# Binding the acidic face of a Hirschia ribonuclease regulator domain

A surface crowded with carboxylates is an awkward place to bind. Each one gives up water when it is covered, so a binder has to offer polar partners while finding enough nonpolar surface to rest against. That is the problem posed by this site on the regulator of ribonuclease activity B domain-containing protein from Hirschia. Every structure and every effect on binding described here comes from computation, not experiment.

Target sequence: MFNYPDDFDGEMLGHIRDDGSDMDQPMVIDFAIDAHPENIAEKVAAACKTQLATKGYQVEIIEPDPEDPEDDRWSVYCSIHMIPVYEEIVQIQQELHAIAEPLGGAADGWGTYGNAPENN

Starting minibinder, 63 residues: MTYYKIAPVEARDLEEARRKALEAVARRLRLPLSELPPESIRLRVRRGPGGRRRVLVEVEVER

Predicted structure:
């Protein structure tokens, strides 16, 4: 059984584990970057594509919801199929922040569906 | 199915934190907010440095 640190990243890993994911097997983890407005998102996505090109990331710009007049936020997601090791998840967030910050963005957490069979 | 998301949000109160968390999830999943009813989301809120609210979000999503 995996024991995680008492912080938000560890708490979420515990939830994913407790809901039936196999934490020894890979899952797709979506790392978020706040990168607003559109031109900043474009710069951040390009930098991520370049600097992460050989590491298996899929890089995606997420535009605001056109149906919500108050939503003007742009984001970049860097997604990777990885074994969800706590220390790597923390380090990736730090690395993405280092890419994004000089361009006007900021690392903004992460998400996943996990890898339990009913989430396929 | 459940999508798990962690995001730091800046919010004055819990209602703003919930709204921002829902918007972030809807944006990631490319769903309109109207398809994420309040009962589809569970929040946990933690204060970070300087009083910032950080949230854990679990969302049930139908395929």
């Amino acid at each position: 059984m995996f024991n995680y640190p008492d912080d938000f990243d560890g708490e979420m890993l515990g939830h994913i584990r407790d809901d039936g994911s196999d934490m020894d097997q890979p899952m797709v983890i979506d790392f978020a970057i706040d990168a607003h407005p559109e031109n900043i998102a474009e710069k951040v996505a390009a930098a991520c594509k370049t600097q992460l090109a050989t590491k298996g990331y899929q890089v995606e710009i997420i535009e605001p919801d056109p149906e919500d007049p108050e939503d003007d936020r742009w984001s970049v997601y860097c997604s990777i199929h990885m074994i969800p090791v706590y220390e790597e998840i923390v380090q990736i967030q730090q690395e993405l922040h280092a890419i994004a910050e000089p361009l006007g963005g900021a690392a903004d957490g992460w998400g996943t569906y996990g890898n339990a069979p009913e989430n396929n | 199915m459940t999508y798990y998301k962690i995001a730091p949000v800046e919010a004055r109160d819990l209602e703003e934190a919930r709204r921002k968390a829902l918007e972030a999830v809807a944006r990631r999943l490319r769903l309109p907010l109207s398809e994420l009813p309040p009962e589809s989301i569970r929040l946990r809120v933690r204060r970070g440095p300087g009083g910032r609210r950080r949230v854990l979000v679990e969302v049930e999503v139908e395929r």

The binder's first strand pairs with the target's backbone at Trp110 and Thr112. Its helix and the following loop face the target's sheet and an acidic loop, while its other strands lie by the target's Phe8, Glu11 and His15. Each mutant is built on the current lead, initially the starting design, and compared with it.

## The sheet face and the Phe8 patch

If R28L is introduced, the predicted verdict for binding is impairment. Arg28, on the binder's helix, lies against the target's Tyr77 and forms a salt bridge with its Asp30. The mutant has no reliable placement, but a plausible explanation is that leucine is shorter and cannot donate a hydrogen bond to that carboxylate.

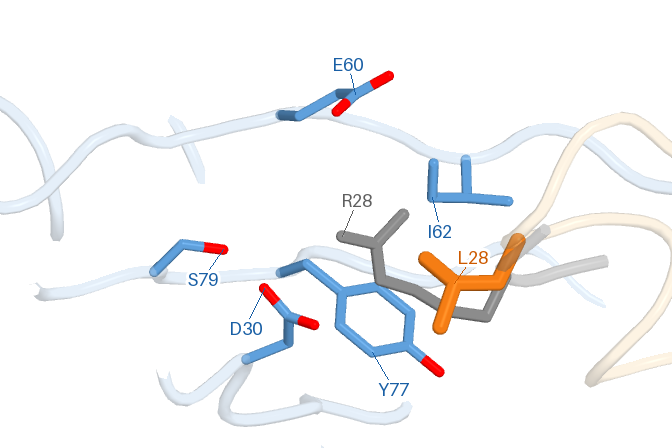
R28L beside the target's Asp30, Glu60, Ile62 and Tyr77, with the old side chain gray, the new one orange and target residues blue. The close-ups each come from a single predicted structure, whose polar contacts are dashed; the description keeps to bonds found in a majority of the models.

The binder with R30F is predicted to underperform the current lead by a wide margin. Its loop residue Arg30 pairs with the target's Glu60 and hydrogen-bonds to the backbone of Ile61. Phenylalanine can do neither, which may be why no convincing complex emerges.

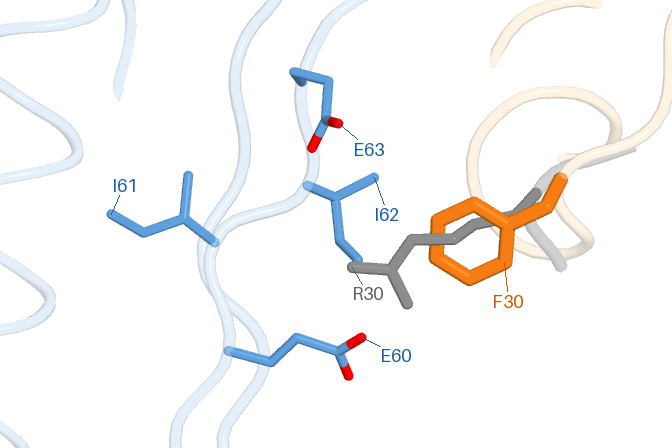
R30F laid onto the earlier pose, near the target's Glu60, Ile61 and Ile62.

It would seem that R46K, L56W and V57F together leave predicted affinity far lower. In the lead, binder Arg46 engages the target's Asp6 and Phe8, Leu56 nestles against its Phe8, Glu11 and Met12, and Val57 only grazes Met12. Two new aromatic rings could crowd this patch, but the mutant's position is uncertain and no single substitution can be blamed.

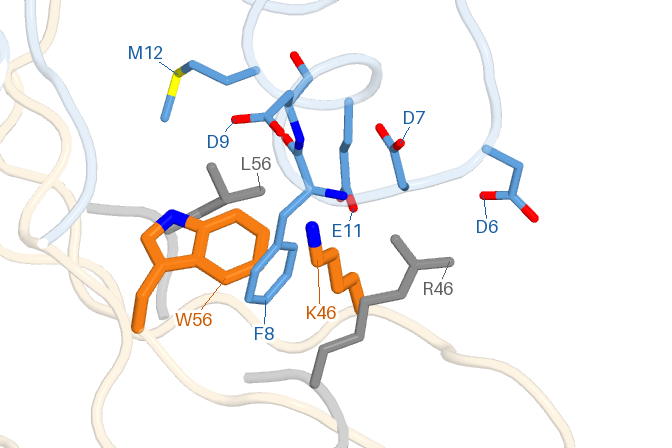
R46K and L56W laid onto the earlier pose, near the target's Asp6, Phe8, Glu11 and Met12.

For modelled binding, R30Q is strongly detrimental. Glutamine can donate hydrogen bonds, but it cannot replace the binder's salt bridge to target Glu60, and again the complex is poorly defined. Taken with R30F, this suggests that the position needs arginine's charge or reach.

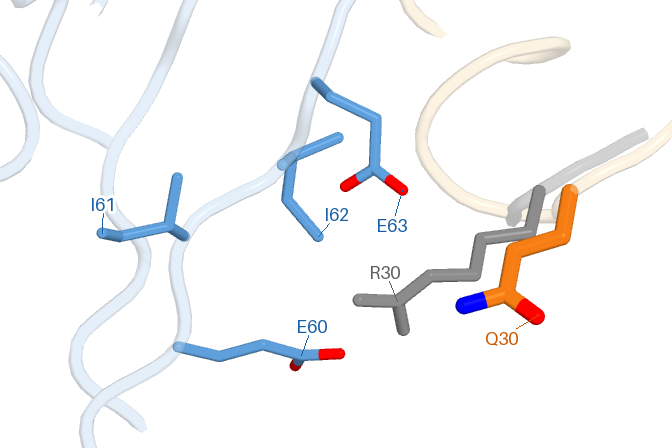
R30Q laid onto the earlier pose, near the target's Glu60, Ile61 and Ile62.

With Y3R, the computed verdict is severe impairment. Tyr3, on the binder's first strand, hydrogen-bonds to target Asp30 and covers Gly111, Thr112 and Tyr113. Arginine might seem a natural partner for the aspartate, yet the mutant finds no dependable fit. The flat ring probably matters, since glycine leaves an open surface for it to lie on.

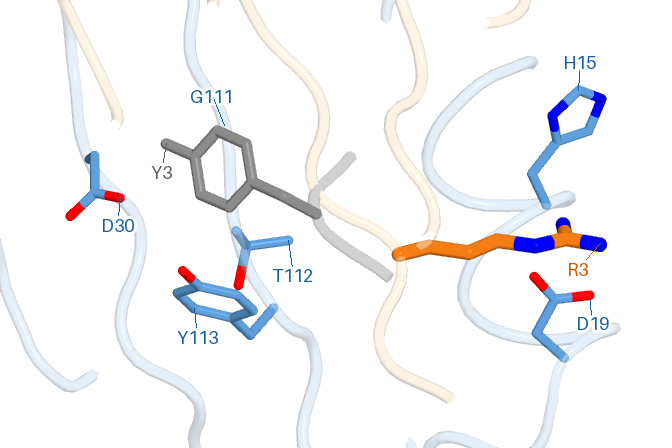
Y3R laid onto the earlier pose, near the target's Asp30, Gly111, Thr112 and Tyr113.

## The acidic loop

The binder with E23R is predicted to outbind the current lead, and replaces it. Glu23 on the binder's helix puts a negative charge close to target Asp68. Arginine instead forms salt bridges with Asp68 and Glu70 and rests against Asp71. Nearby, binder Arg27 gains a hydrogen bond to target Ser75 but loses contact with Arg73, and binder Arg28 sits less closely against Asp30. The gain could come from the new attraction, the relieved repulsion, or both.

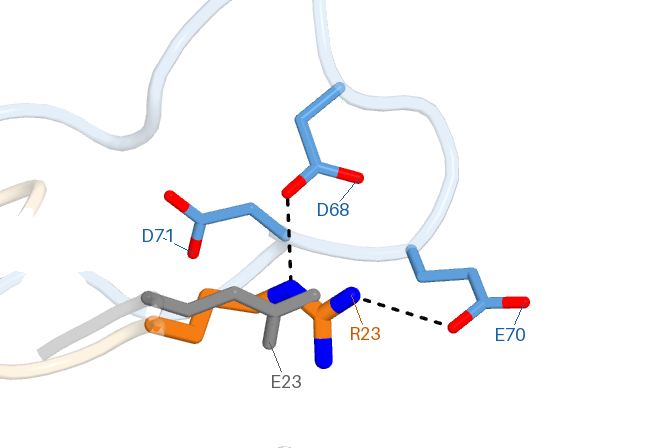
E23R beside the target's Asp68, Glu70 and Asp71.

R23A appears to leave predicted affinity about where it was. Alanine gives up both salt bridges and scarcely reaches the target's loop, while binder Arg30 recovers a hydrogen bond to the target's Ile61 backbone. Removing the glutamate therefore looks like the main benefit of E23R, perhaps because water screens salt bridges on a loop. The lead keeps Arg23.

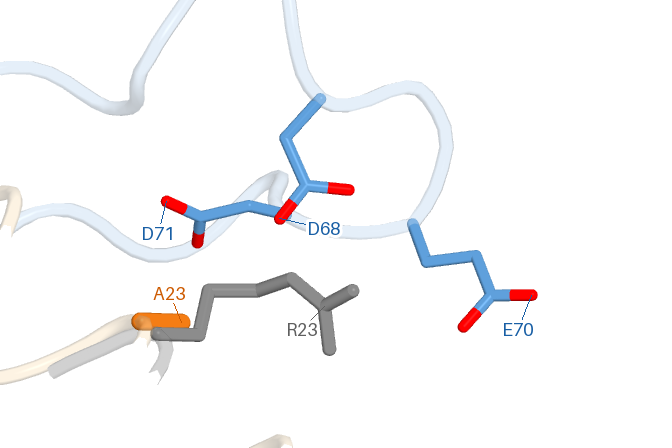
R23A beside the target's Asp68, Glu70 and Asp71.

## The paired strand and its neighbors

For predicted binding, the combination of P8L, P32L and R54K is beneficial, and all three are carried forward. Unlike proline, binder Leu8 has a backbone NH, and the strand gains a backbone hydrogen bond with target Asp108. Binder Leu32 reaches target Glu67, where the loop proline only brushed Asp65. Lys54, on the binder's third strand, stays against target Phe8 but drops the arginine's salt bridge to Asp9. Longer strand pairing is an attractive explanation, though this mutant cannot apportion the credit.

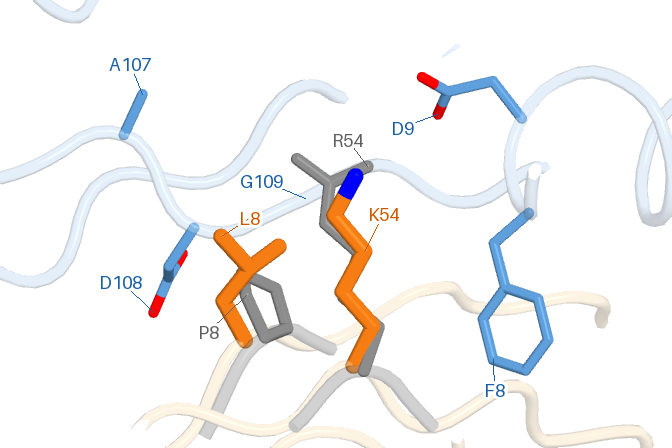
P8L and R54K near the target's Phe8, Asp9, Asp108 and Gly109.

If K5R is introduced, the modelled verdict is improvement, giving a new lead. In the preceding lead, binder Lys5 makes only glancing contacts. Arginine lies against the target's Tyr77 and Trp110, hydrogen-bonds to Tyr77, and engages Asp108 through both its carboxylate and its backbone. Binder Leu8 also gains a backbone hydrogen bond to Asp108. The broad guanidinium group probably helps by serving several partners at once.

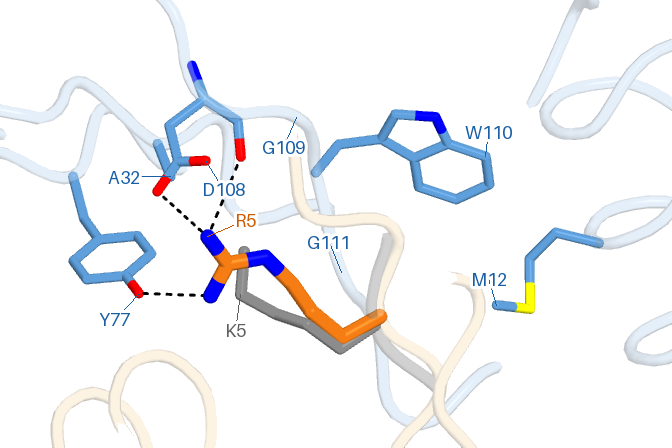
K5R among the target's Tyr77, Asp108, Gly109 and Trp110.

The binder with Y4R, R5F and R30P is expected to fall far short of the current lead, and no trustworthy arrangement is found for it. It gives up Tyr4's ring against the target's Met12, Ile16 and Tyr113, Arg5's network with Tyr77 and Asp108, and Arg30's salt bridge to Glu60. Losing Arg30 was already costly alone, so the result says little about the other two substitutions.

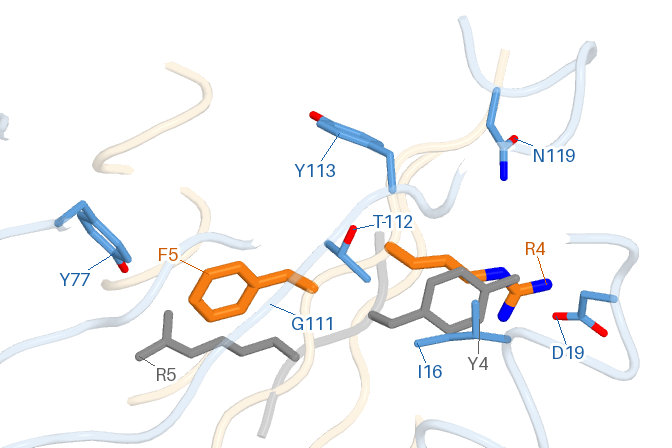
Y4R and R5F laid onto the earlier pose, near the target's Ile16, Asp19, Tyr77 and Tyr113.

It would seem that K54R leaves computed affinity lower, so Lys54 stays. Arginine keeps the contact with target Phe8 and restores the salt bridge to Asp9, while binder Leu8 loses its packing against target Asp108. The contacts do not clearly explain the decline. The reversion does suggest that lysine contributed to the earlier triple mutant's gain, and shows that an extra salt bridge need not help.

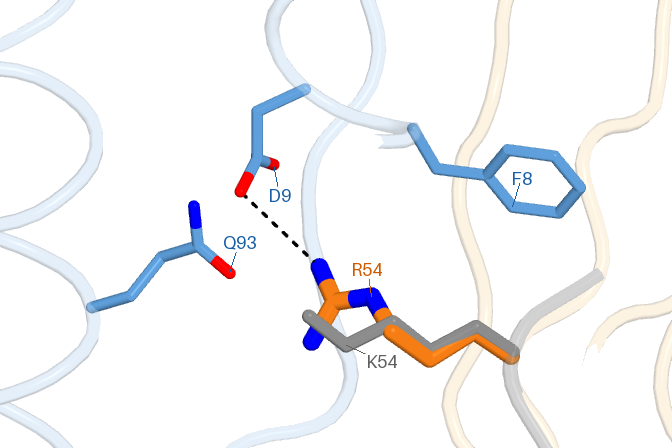
K54R near the target's Phe8 and Asp9.

## The aromatic contacts and the rim

For predicted binding, R28W is roughly neutral, and the lead retains Arg28. Tryptophan trades the salt bridge with target Asp30 for a hydrogen bond, keeps the contact with Tyr77, and spreads onto Glu60 and Ile62. Binder Tyr4, Arg27 and Leu32 also pick up contacts. Arginine and tryptophan share a large, flat hydrogen-bond donor that leucine lacks, so this may matter more here than charge.

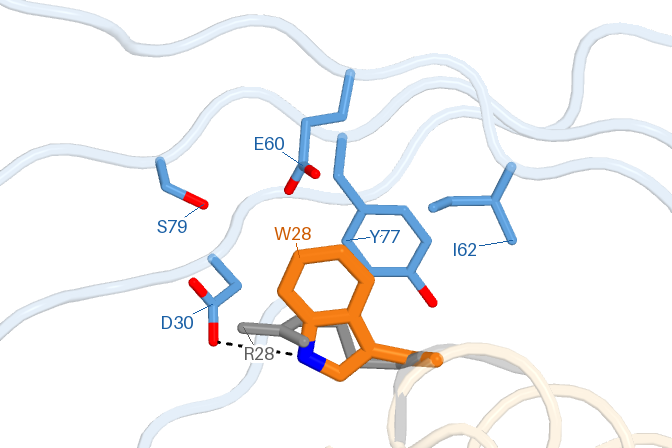
R28W beside the target's Asp30, Glu60, Ile62 and Tyr77.

With Y4D, the computed verdict is a large impairment, and the binder's placement becomes uncertain. Its Tyr4 fits among the target's Met12, Ile16, Thr112 and Tyr113, hydrogen-bonds to Asp19, and pairs with the Thr112 backbone. Aspartate would likely leave that largely nonpolar space underfilled while bringing a like charge toward Asp19.

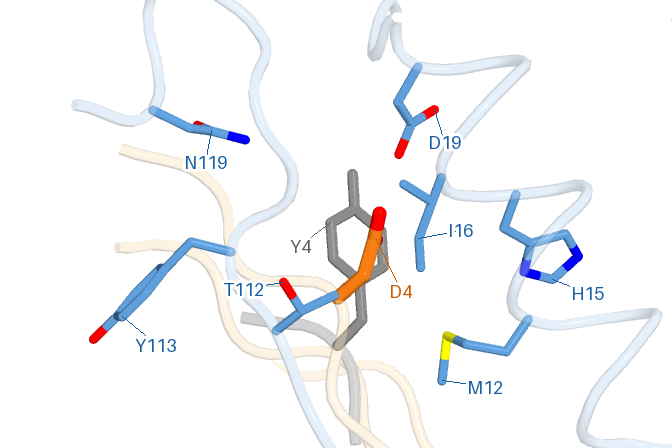
Y4D laid onto the earlier pose, near the target's Met12, Ile16, Asp19 and Tyr113.

The binder with R63N is predicted to match the current lead, and the substitution is not kept. Its terminal arginine only skims target Glu118, and asparagine does likewise with Glu118 and Asn120. There seems to be little interaction here to lose.

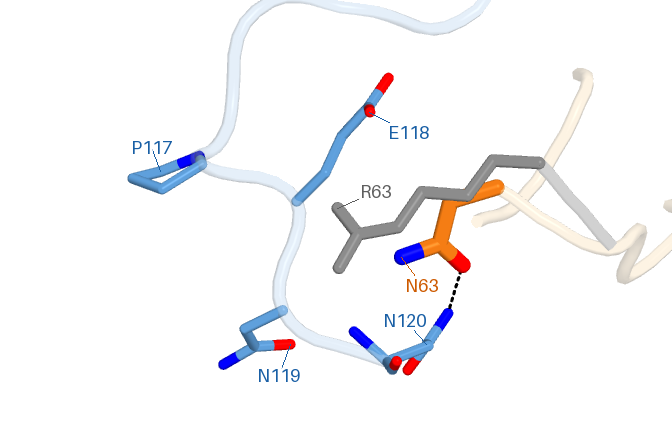
R63N near the target's Glu118, Asn119 and Asn120.

A24S seems to leave modelled affinity essentially unchanged, so Ala24 remains. This position on the binder's helix lies just at the edge of target Tyr77. Serine also approaches Asp108, but its hydroxyl makes no hydrogen bond to the target.

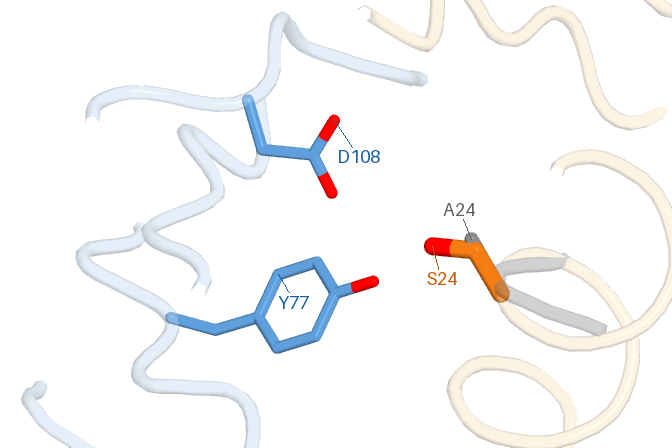
A24S near the target's Tyr77 and Asp108.

For predicted binding, I6T is beneficial, and it joins the lead. Ile6, on the binder's first strand, contacts the target's Phe8, Asp9, Met12 and Trp110 and pairs with the Trp110 backbone. Threonine retains the pairing and the Phe8 and Met12 contacts, while adding a side-chain hydrogen bond to that same backbone. Its branched shape suits a strand, and the added bond plausibly outweighs the lost nonpolar contact.

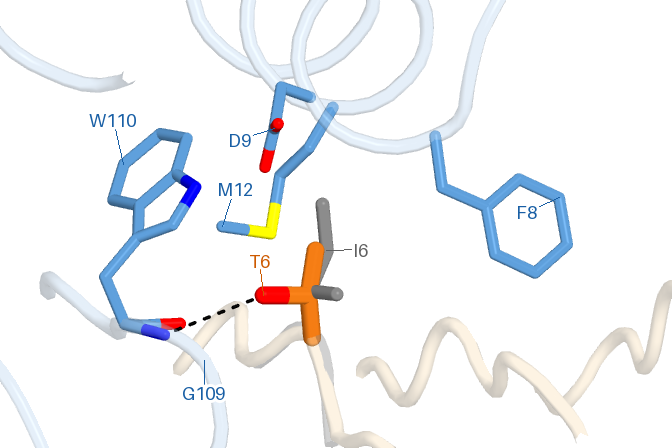
I6T beside the target's Phe8, Met12 and Trp110.

## What the target asks of a binder

The best design overall carries K5R, I6T, P8L, E23R, P32L and R54K. It is predicted to bind far better than the starting design, with a confidently modelled interface.

Final sequence: MTYYRTALVEARDLEEARRKALRAVARRLRLLLSELPPESIRLRVRRGPGGRRKVLVEVEVER

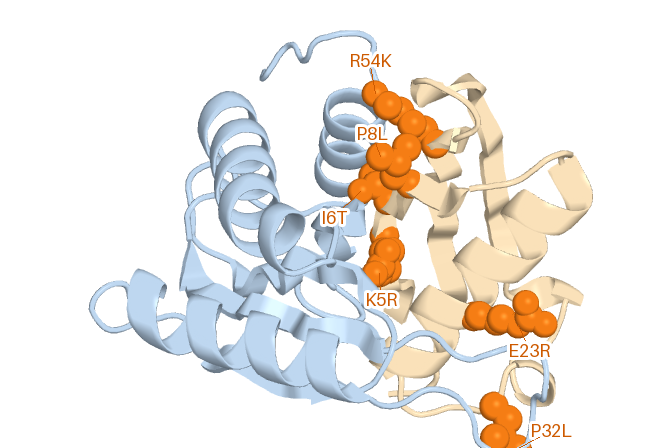
The final complex, with the target pale blue, the binder pale orange and side chains that differ from the start shown as orange spheres.

The predictions favor a binder strand paired with the target's Trp110 and Thr112. Binder positions 3 and 4 are best kept as tyrosines, which cover flat or nonpolar surface while hydrogen-bonding to target Asp30 and Asp19. Position 5 prefers arginine, reaching target Tyr77 and Asp108, and position 6 prefers threonine, bonding to the Trp110 backbone.

Across the target's sheet, the models favor binder Arg30 opposite Glu60, and a large donor, arginine or tryptophan, at binder position 28 opposite Asp30. Position 23 should avoid negative charge, although alanine serves about as well as arginine. Beside target Phe8, lysine is preferred to arginine at binder position 54. Binder positions 24 and 63 tolerate the substitutions tried, while Leu8 and Leu32 were never tested alone and are not prominent in the final interface.

The predictions argue against replacing the two tyrosines with charged residues, neutralizing position 30 or putting leucine at 28, and they advise caution with added bulk at 56 and 57. Even on this acidic surface, they favor positive charge only where the side chain also fits its surroundings.